# An antibody against the amidase domain of CwlA

The surface covered by this antibody Fv consists of a helical face and a neighbouring strand, where hydrophobic side chains lie among charged ones. It belongs to the amidase domain of CwlA, an N-acetylmuramoyl-L-alanine amidase from Bacillus subtilis.

Target: KAEYITIHNTANDASAANEISYMKNNSSSTSFHFAVDDKQVIQGIPTNRNAWHTGDGTNGTGNRKSIGVEICYSKSGGVRYKAAEKLAIKFVAQLLKERGWGIDRVRKHQDWNGKYCPH

Starting design: VH: QVQLVQSGAEVKKPGSSVKVSCKASGGTFDDYIFSWVRQAPGQGLEYLGYILPLVDTTNYNEKFKGRVTITADKSTSTAYMELSSLRSEDTAVYYCARWLLDLVDYYSTENVWGQGTMVTVSS VL: DVVMTQSPLSLPVTLGQPASISCRSSQSLDENYIFSSFNWFQQRPGQSPRRLIYKVSNRDSGVPDRFSGSGSGTDFTLKISRVEAEDVGVYYCMQLLQNQWTFGQGTKLEIK

Predicted complex (target, then binder):
């Protein structure tokens, strides 16, 4: 059962729909529960299932105890990325409310290839 | 300019309640988390709780759970903290503080404090 | 419950000399939290608190570069490279963890 929300950036400029389609149709070693772009939030994996998004292995605490939220357009940044991040804030706030959680349940992805952890 | 303006000083009797207001100017009210912290005379800072007005969700310091209620009114851009069943040890300056809710640029957070509200609890 | 312990609690410093304040947490702090998990605040006499440092080492807007923060795990330090008269006040460390937000006891900095 998830206990945290982990925030990721996609490190590319694909839409939420394209991120979800890629994840579902690919043998990628990473996956996430939701993708958020400048227009919408799309669920990729049910929240009662594990996703491989924290880098701590298939059975790691982060993957098993965390809801993965991917924010799109982070490679180029700019207006679309800022809009995606604002929508993600609203979505994450709603997730917290639905689960009776405080803001201390929100974490960043420390290990998403190291290069994309904010500096 | 961003400001948090709190209501004026209050003198209360034990057993009563106090409700302190914190009016925010500048920025969009829903972009922020509002927290409450108190400071008894000559003492350090003590967290009471926060509210996330965007979704009307609160978190309280367990020490005060059951006695503290934090609310917000978006139409007036005002956060409130009510402390009930007052005791003499609740005498303190009560501060509100505003924190930018920002998943986007989380190295660049805004933190602003109100001027404080003295609440004196005496027989 | 996380306890934040500051040292020293009283810090008389000669004007122009460096100052150092330690803060130790009873539990290792997780740097993965999206919001600032470890902060330093300054409270000048008669004023509201002001954030100096967020996320261990980042200076807030308008904070002079003579202030620096460092640390990890359980041990954190605030340094002032050259103390000025305006630095008089009480300094607090503060942590944000899922169970409670807690402040250290405060360190009173005075010019001797």
């Amino acid at each position: 059962k998830a206990e945290y929300i982990t925030i990721h950036n996609t490190a590319n400029d694909a839409s939420a729909a394209n991120e979800i389609s890629y994840m579902k149709n690919n043998s990628s070693s990473t996956s996430f529960h939701f993708a958020v772009d400048d227009k919408q939030v799309i669920q990729g994996i049910p929240t009662n299932r594990n996703a491989w998004h924290t880098g701590d292995g298939t059975n790691g605490t982060g993957n098993r105890k965390s809801i993965g939220v991917e924010i799109c357009y982070s490679k180029s940044g700019g207006v679309r990325y800022k809009a995606a991040e604002k929508l993600a804030i609203k979505f994450v706030a709603q997730l917290l409310k639905e689960r009776g959680w405080g803001i201390d349940r929100v974490r960043k992805h420390q290990d998403w290839n190291g290069k994309y952890c904010p500096h | 300019q961003v400001q948090l303006v709190q209501s004026g000083a209050e003198v209360k009797k034990p057993g009563s309640s106090v409700k302190v207001s914190c009016k925010a100017s500048g920025g969009t009210f829903d972009d922020y988390i509002f927290s409450w912290v108190r400071q008894a005379p000559g003492q350090g800072l003590e967290y009471l709780g926060y509210i996330l007005p965007l979704v009307d969700t609160t978190n309280y310091n367990e020490k005060f759970k059951g006695r503290v209620t934090i609310t917000a009114d978006k139409s007036t851009s005002t956060a409130y903290m009510e402390l009930s069943s007052l005791r003499s040890e609740d005498t303190a300056v009560y501060y509100c503080a505003r924190w930018l809710l920002d998943l986007v640029d989380y190295y660049s957070t805004e933190n602003v404090w109100g001027q404080g509200t003295m609440v004196t609890v005496s027989s | 419950d996380v306890v934040m312990t500051q040292s020293p609690l009283s810090l008389p410093v000669t004007l122009g000399q460096p100052a150092s304040i330690s803060c130790r947490s009873s539990q290792s702090l997780d740097e993965n939290y999206i919001f600032s998990s470890f902060n330093w605040f300054q409270q000048r006499p008669g004023q509201s608190p002001r954030r100096l440092i967020y996320k261990v080492s980042n200076r807030d807007s308008g904070v002079p570069d003579r202030f620096s923060g460092s640390g990890s795990g359980t041990d954190f330090t605030l340094k002032i490279s050259r103390v000025e008269a305006e630095d008089v006040g009480v300094y607090y460390c503060m942590q944000l963890l899922q169970n409670q937000w807690t402040f250290g006891q405060g360190t009173k900095l005075e010019i001797k």

All structures and outcomes here are computed, so they reflect predicted interface quality and no experiment supports them. Numbering is sequential along each chain, and residues without a heavy-chain or light-chain label belong to the target. Each mutant is made from, and compared with, the best design so far, called the incumbent.

## The helical face and the neighbouring strand

The first mutant carries heavy-chain L54I in CDR-H2, where the leucine rests against K90 and A93. Predicted binding is about the same, and the starting design remains the incumbent. Isoleucine keeps K90 but lets go of A93, suggesting that this contact is dispensable.

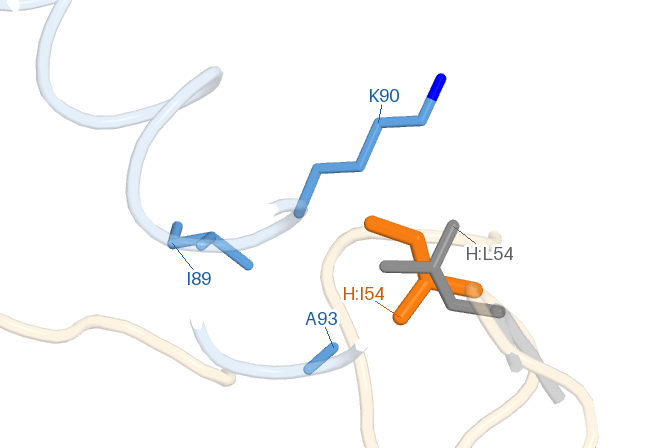
Heavy-chain L54I, with the old side chain in gray, the new one in orange, and target I89, K90 and A93 in blue. Here and below, any dashes link polar atoms that lie close in one sampled model; the text counts only contacts that most of the models share.

The next mutant combines heavy-chain D102S and D105E in CDR-H3 with light-chain N32G in CDR-L1 and light-chain L96F in CDR-L3. Beforehand, heavy-chain D102 grazes I89, light-chain N32 shares a backbone hydrogen bond with K108, and the others make no lasting contact.

This is a better predicted binder, and all four substitutions carry forward. Serine hydrogen-bonds to E85, glutamate forms a salt bridge with K108, and phenylalanine lies against I103. Glycine keeps the K108 bond and adds one from its backbone to D111. Removing an acid near E85 and covering hydrophobic I103 both plausibly help, although this mutant cannot apportion the credit.

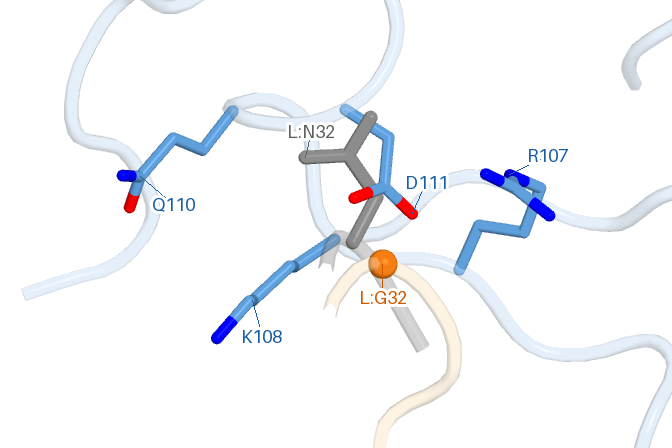
Light-chain N32G beside target R107, K108, Q110 and D111.

Heavy-chain V55E, L101W and Y106F come together next. The valine contacts A93 and K97, the leucine I89, and the tyrosine Y116. The result is a predicted loss. Glutamate additionally reaches Q94, tryptophan spreads onto L96 and I103, and phenylalanine meets I103. However, the binder shifts, losing its recently gained bonds to E85, K108 and D111. The bulky tryptophan may be responsible, but it is not tested alone.

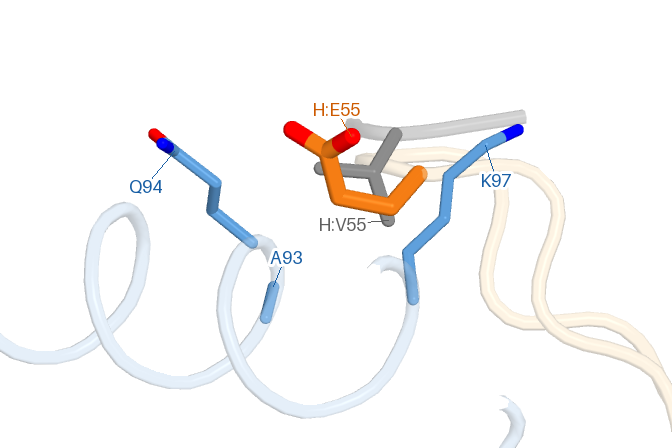
Heavy-chain V55E with target A93, Q94 and K97.

## Around I103 and R107

Light-chain D30E, F96H and Q98K alter, respectively, a salt bridge to R107, the packing against I103 and a glancing contact with D104. The mutant is a poorer predicted binder. In a shifted pose, glutamate finds no steady partner, while histidine and lysine only brush D104. Keeping the negative charge may be insufficient when its reach changes, and polar histidine probably covers I103 less well.

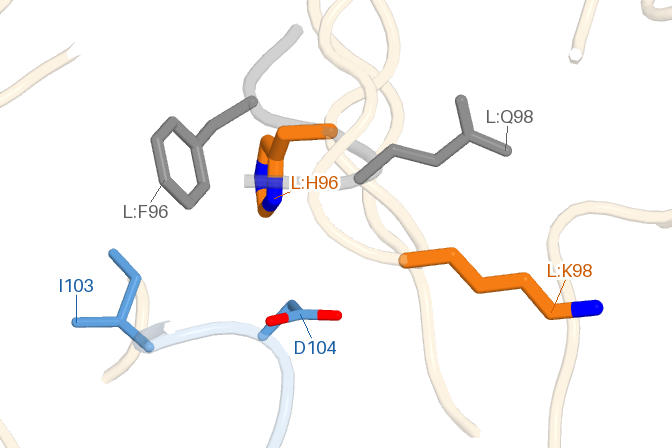
Light-chain F96H and Q98K near target I103 and D104.

Light-chain Y33F removes the hydroxyl from a tyrosine that lies against D104 and R107 and hydrogen-bonds to the latter. The prediction is essentially unchanged, so the incumbent stays. The ring now contacts I103 and D104, and its bond to R107 is gone. That bond seems either inessential or offset by new contacts elsewhere.

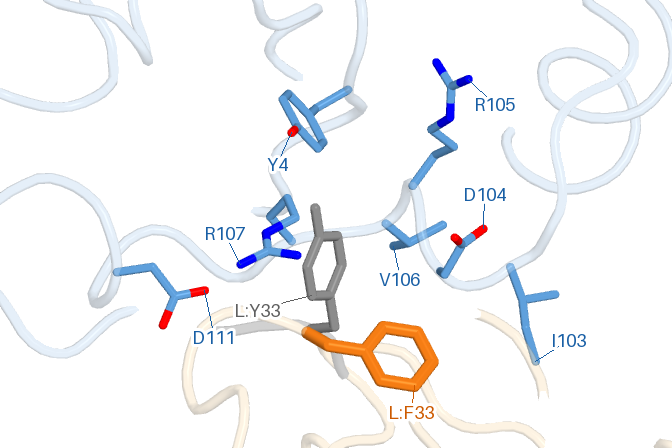
Light-chain Y33F among target residues including I103, D104 and R107.

The following mutant joins heavy-chain Y50K and S102N with light-chain D30W. The outgoing residues cover I103, hydrogen-bond to E85 and pair with R107, respectively. A large predicted loss follows. The binder cannot be placed with confidence, so no new contacts can be read. Disturbing several separate parts of the interface at once is a possible cause.

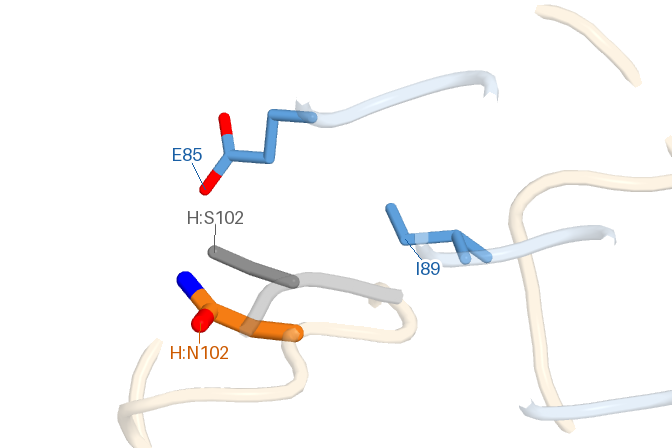
Heavy-chain S102N with target E85 and I89.

## CDR-H3 and the light-chain loops around K108

Heavy-chain E105D and light-chain G32N restore starting residues, alongside light-chain I34L. In the incumbent, the glutamate pairs with K108 and the glycine bonds to K108 and D111. The isoleucine touches I7, V106 and R107 and bonds to the V106 backbone.

Predicted binding holds roughly level, and nothing carries forward. Aspartate loses the salt bridge, asparagine retains only the K108 backbone bond, and leucine adds packing with K108 while losing the V106 bond. Fresh contacts from heavy-chain I33 and Y50 to I103 may compensate.

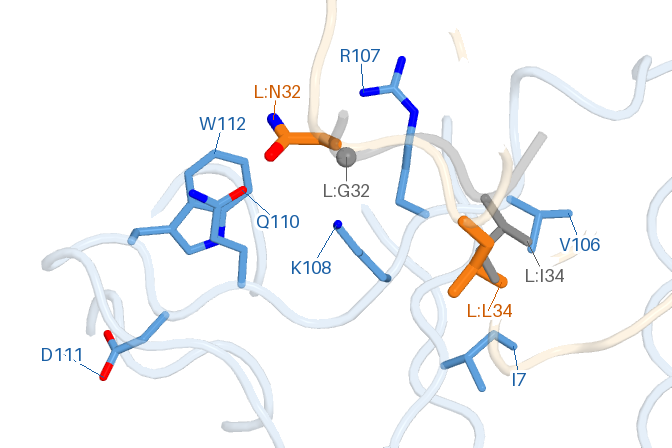
Light-chain I34L and G32N with target residues including I7, V106, R107, K108 and D111.

Heavy-chain Y106M replaces the ring that leans on Y116, with no appreciable predicted change; the incumbent is retained. Methionine has no regular contact with the target, which suggests that the tyrosine's packing contributes little overall.

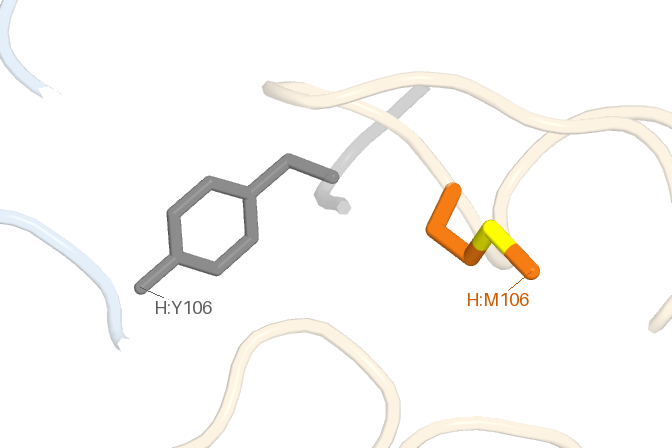
Heavy-chain Y106M, with the old binder overlaid on the new pose and no target residue close enough to draw.

Heavy-chain S102N is next combined with light-chain D30N and G32N. The serine bonds to E85, the aspartate pairs with R107 while sitting near acidic D111, and the glycine bonds to K108 and D111. This makes a poorer predicted binder. Heavy-chain N102 merely skims E85 and I89, and light-chain N30 disengages, though light-chain N32 keeps the K108 backbone bond. Losing the E85 hydrogen bond and the R107 charge pair offers a likely explanation.

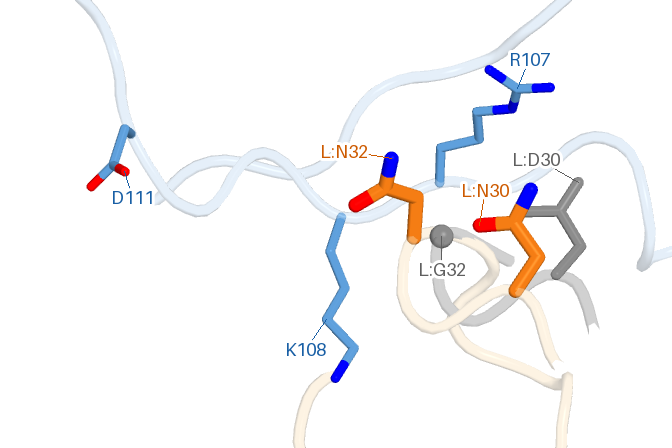
Light-chain G32N and D30N beside target R107, K108 and D111.

## CDR-L3 and CDR-H3 around I103

Heavy-chain L101I accompanies light-chain F96L and N99D. The original leucine contacts I89, and the phenylalanine I103. The asparagine sits against G102 and D104 and bonds to the I103 backbone. The combination brings a predicted loss. Isoleucine preserves the I89 contact, but the new leucine leaves I103. Aspartate adds a hydrogen bond while placing its negative charge near D104. Reduced packing and charge repulsion could each contribute.

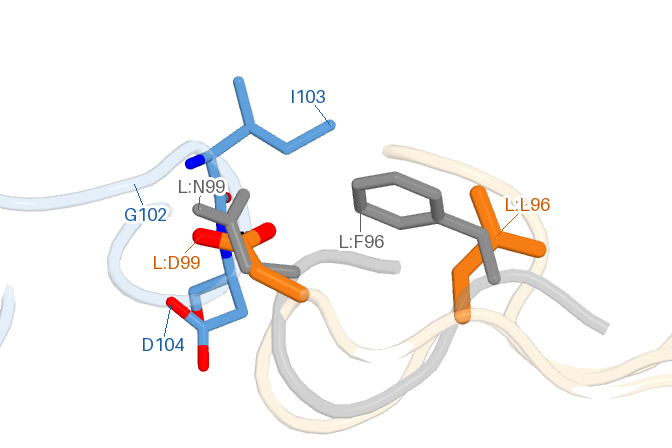
Light-chain N99D and F96L with target G102, I103 and D104.

Heavy-chain Y106G removes the side chain that contacts Y116. The mutant is a better predicted binder and becomes the incumbent. Glycine itself makes no steady contact, but neighbouring heavy-chain Y107 now reaches I103, while the K108 salt bridge lapses. Since methionine also removes the ring and yields no predicted gain, glycine's backbone freedom may be what lets the loop settle more favorably.

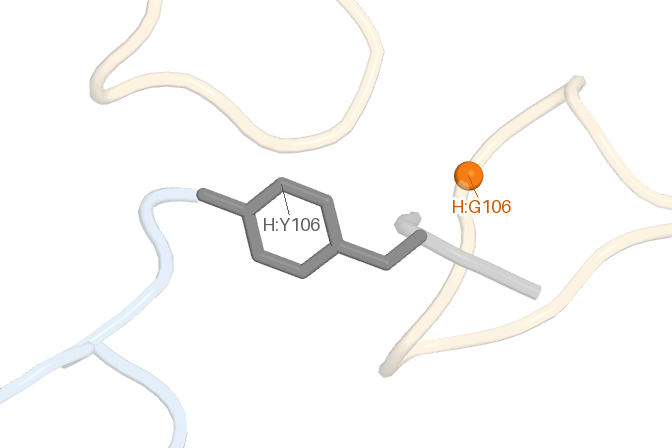
Heavy-chain Y106G, with the old binder superimposed on the new pose and no target residue within drawing range.

Light-chain F96L now appears alone, replacing a ring that rests on I103 and D104. It gives a far poorer predicted binder. Leucine makes no lasting contact, and distant interactions also disappear, including those of heavy-chain D31 with K86 and heavy-chain S102 with E85. The phenylalanine therefore seems to help seat the whole binder, a role that the smaller hydrophobic side chain does not fill.

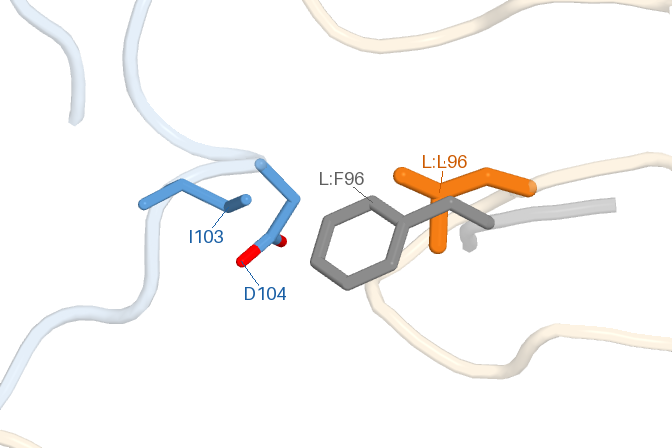
Light-chain F96L next to target I103 and D104.

## The helix contacts and the strand edge

Heavy-chain L54I, S108E and N111L are made together. The leucine touches I89 and K90, whereas the serine and asparagine, both in CDR-H3, have no steady target partner. The outcome is a predicted gain, and all three enter the incumbent.

Isoleucine contacts only K90, and the other new residues remain off the target. Elsewhere, heavy-chain T57, W99 and L101 gain contacts with K97, I103 and I89, respectively. Direct contacts at the substituted sites do not explain the result. Because heavy-chain L54I alone is neutral in the starting design, an indirect effect on the shape of CDR-H3 is plausible.

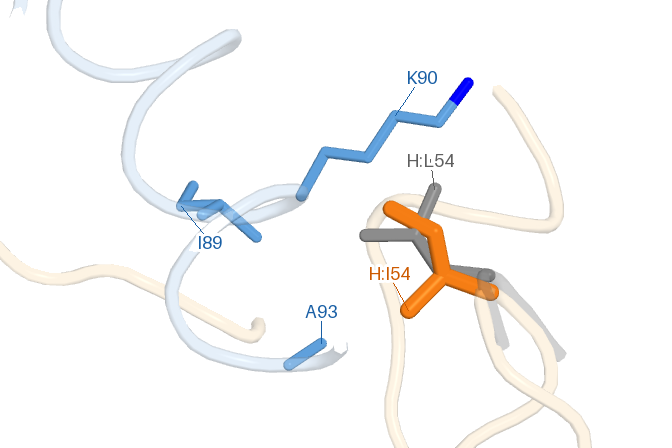
Heavy-chain L54I alongside target I89, K90 and A93.

Light-chain G32N, on its own, changes the glycine whose backbone bonds to that of K108. This is a predicted loss, and glycine stays. Asparagine lies against R107 and D111, but the backbone bond disappears, as do the salt bridges to R107 and K108. Asparagine does make that backbone bond in earlier designs, so the preference for glycine probably depends on the surrounding loops.

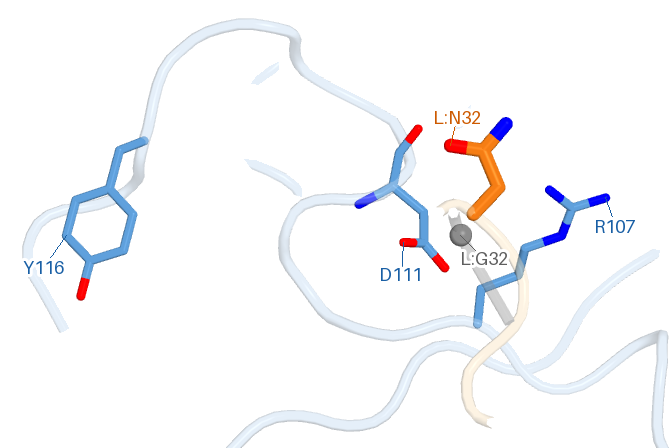
Light-chain G32N with target R107, D111 and Y116.

## The interface as a whole

The best design is the incumbent formed by adding heavy-chain L54I, S108E and N111L. It also carries heavy-chain D102S, D105E and Y106G and light-chain N32G and L96F. It is a far better predicted binder than the start, with moderate confidence in its modelled interface.

Final design: VH: QVQLVQSGAEVKKPGSSVKVSCKASGGTFDDYIFSWVRQAPGQGLEYLGYILPIVDTTNYNEKFKGRVTITADKSTSTAYMELSSLRSEDTAVYYCARWLLSLVEGYETELVWGQGTMVTVSS VL: DVVMTQSPLSLPVTLGQPASISCRSSQSLDEGYIFSSFNWFQQRPGQSPRRLIYKVSNRDSGVPDRFSGSGSGTDFTLKISRVEAEDVGVYYCMQFLQNQWTFGQGTKLEIK

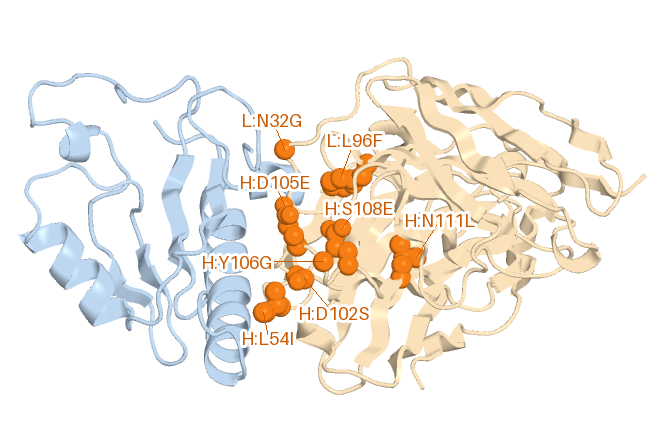
The final complex, with the target in pale blue, the binder in pale orange, and side chains that differ from the start as orange spheres.

The predictions favor a hydrophobic, largely aromatic enclosure for I103. Light-chain F96 has the clearest support, and heavy-chain I33, Y50 and W99 and light-chain F35 complete the cluster. On the helix, the favored design places aliphatic heavy-chain L101 and L103 against I89 and offers E85 a small hydrogen-bonding partner, heavy-chain S102.

Along the strand, the predictions favor backbone bonds from light-chain G32 and I34 to K108 and V106, with light-chain D30 pairing with R107. Every mutant replacing that aspartate is a predicted loss, although none changes it alone. The salt bridge from heavy-chain E105 to K108 appears more expendable, and glycine is preferred at heavy-chain position 106 despite making no steady contact.

Above all, the predictions argue against leucine at light-chain position 96 and, in the final setting, asparagine at light-chain position 32. More tentatively, the combined substitutions warn against polar or charged replacements for the rings around I103, extra bulk at heavy-chain position 101, and an acid beside D104.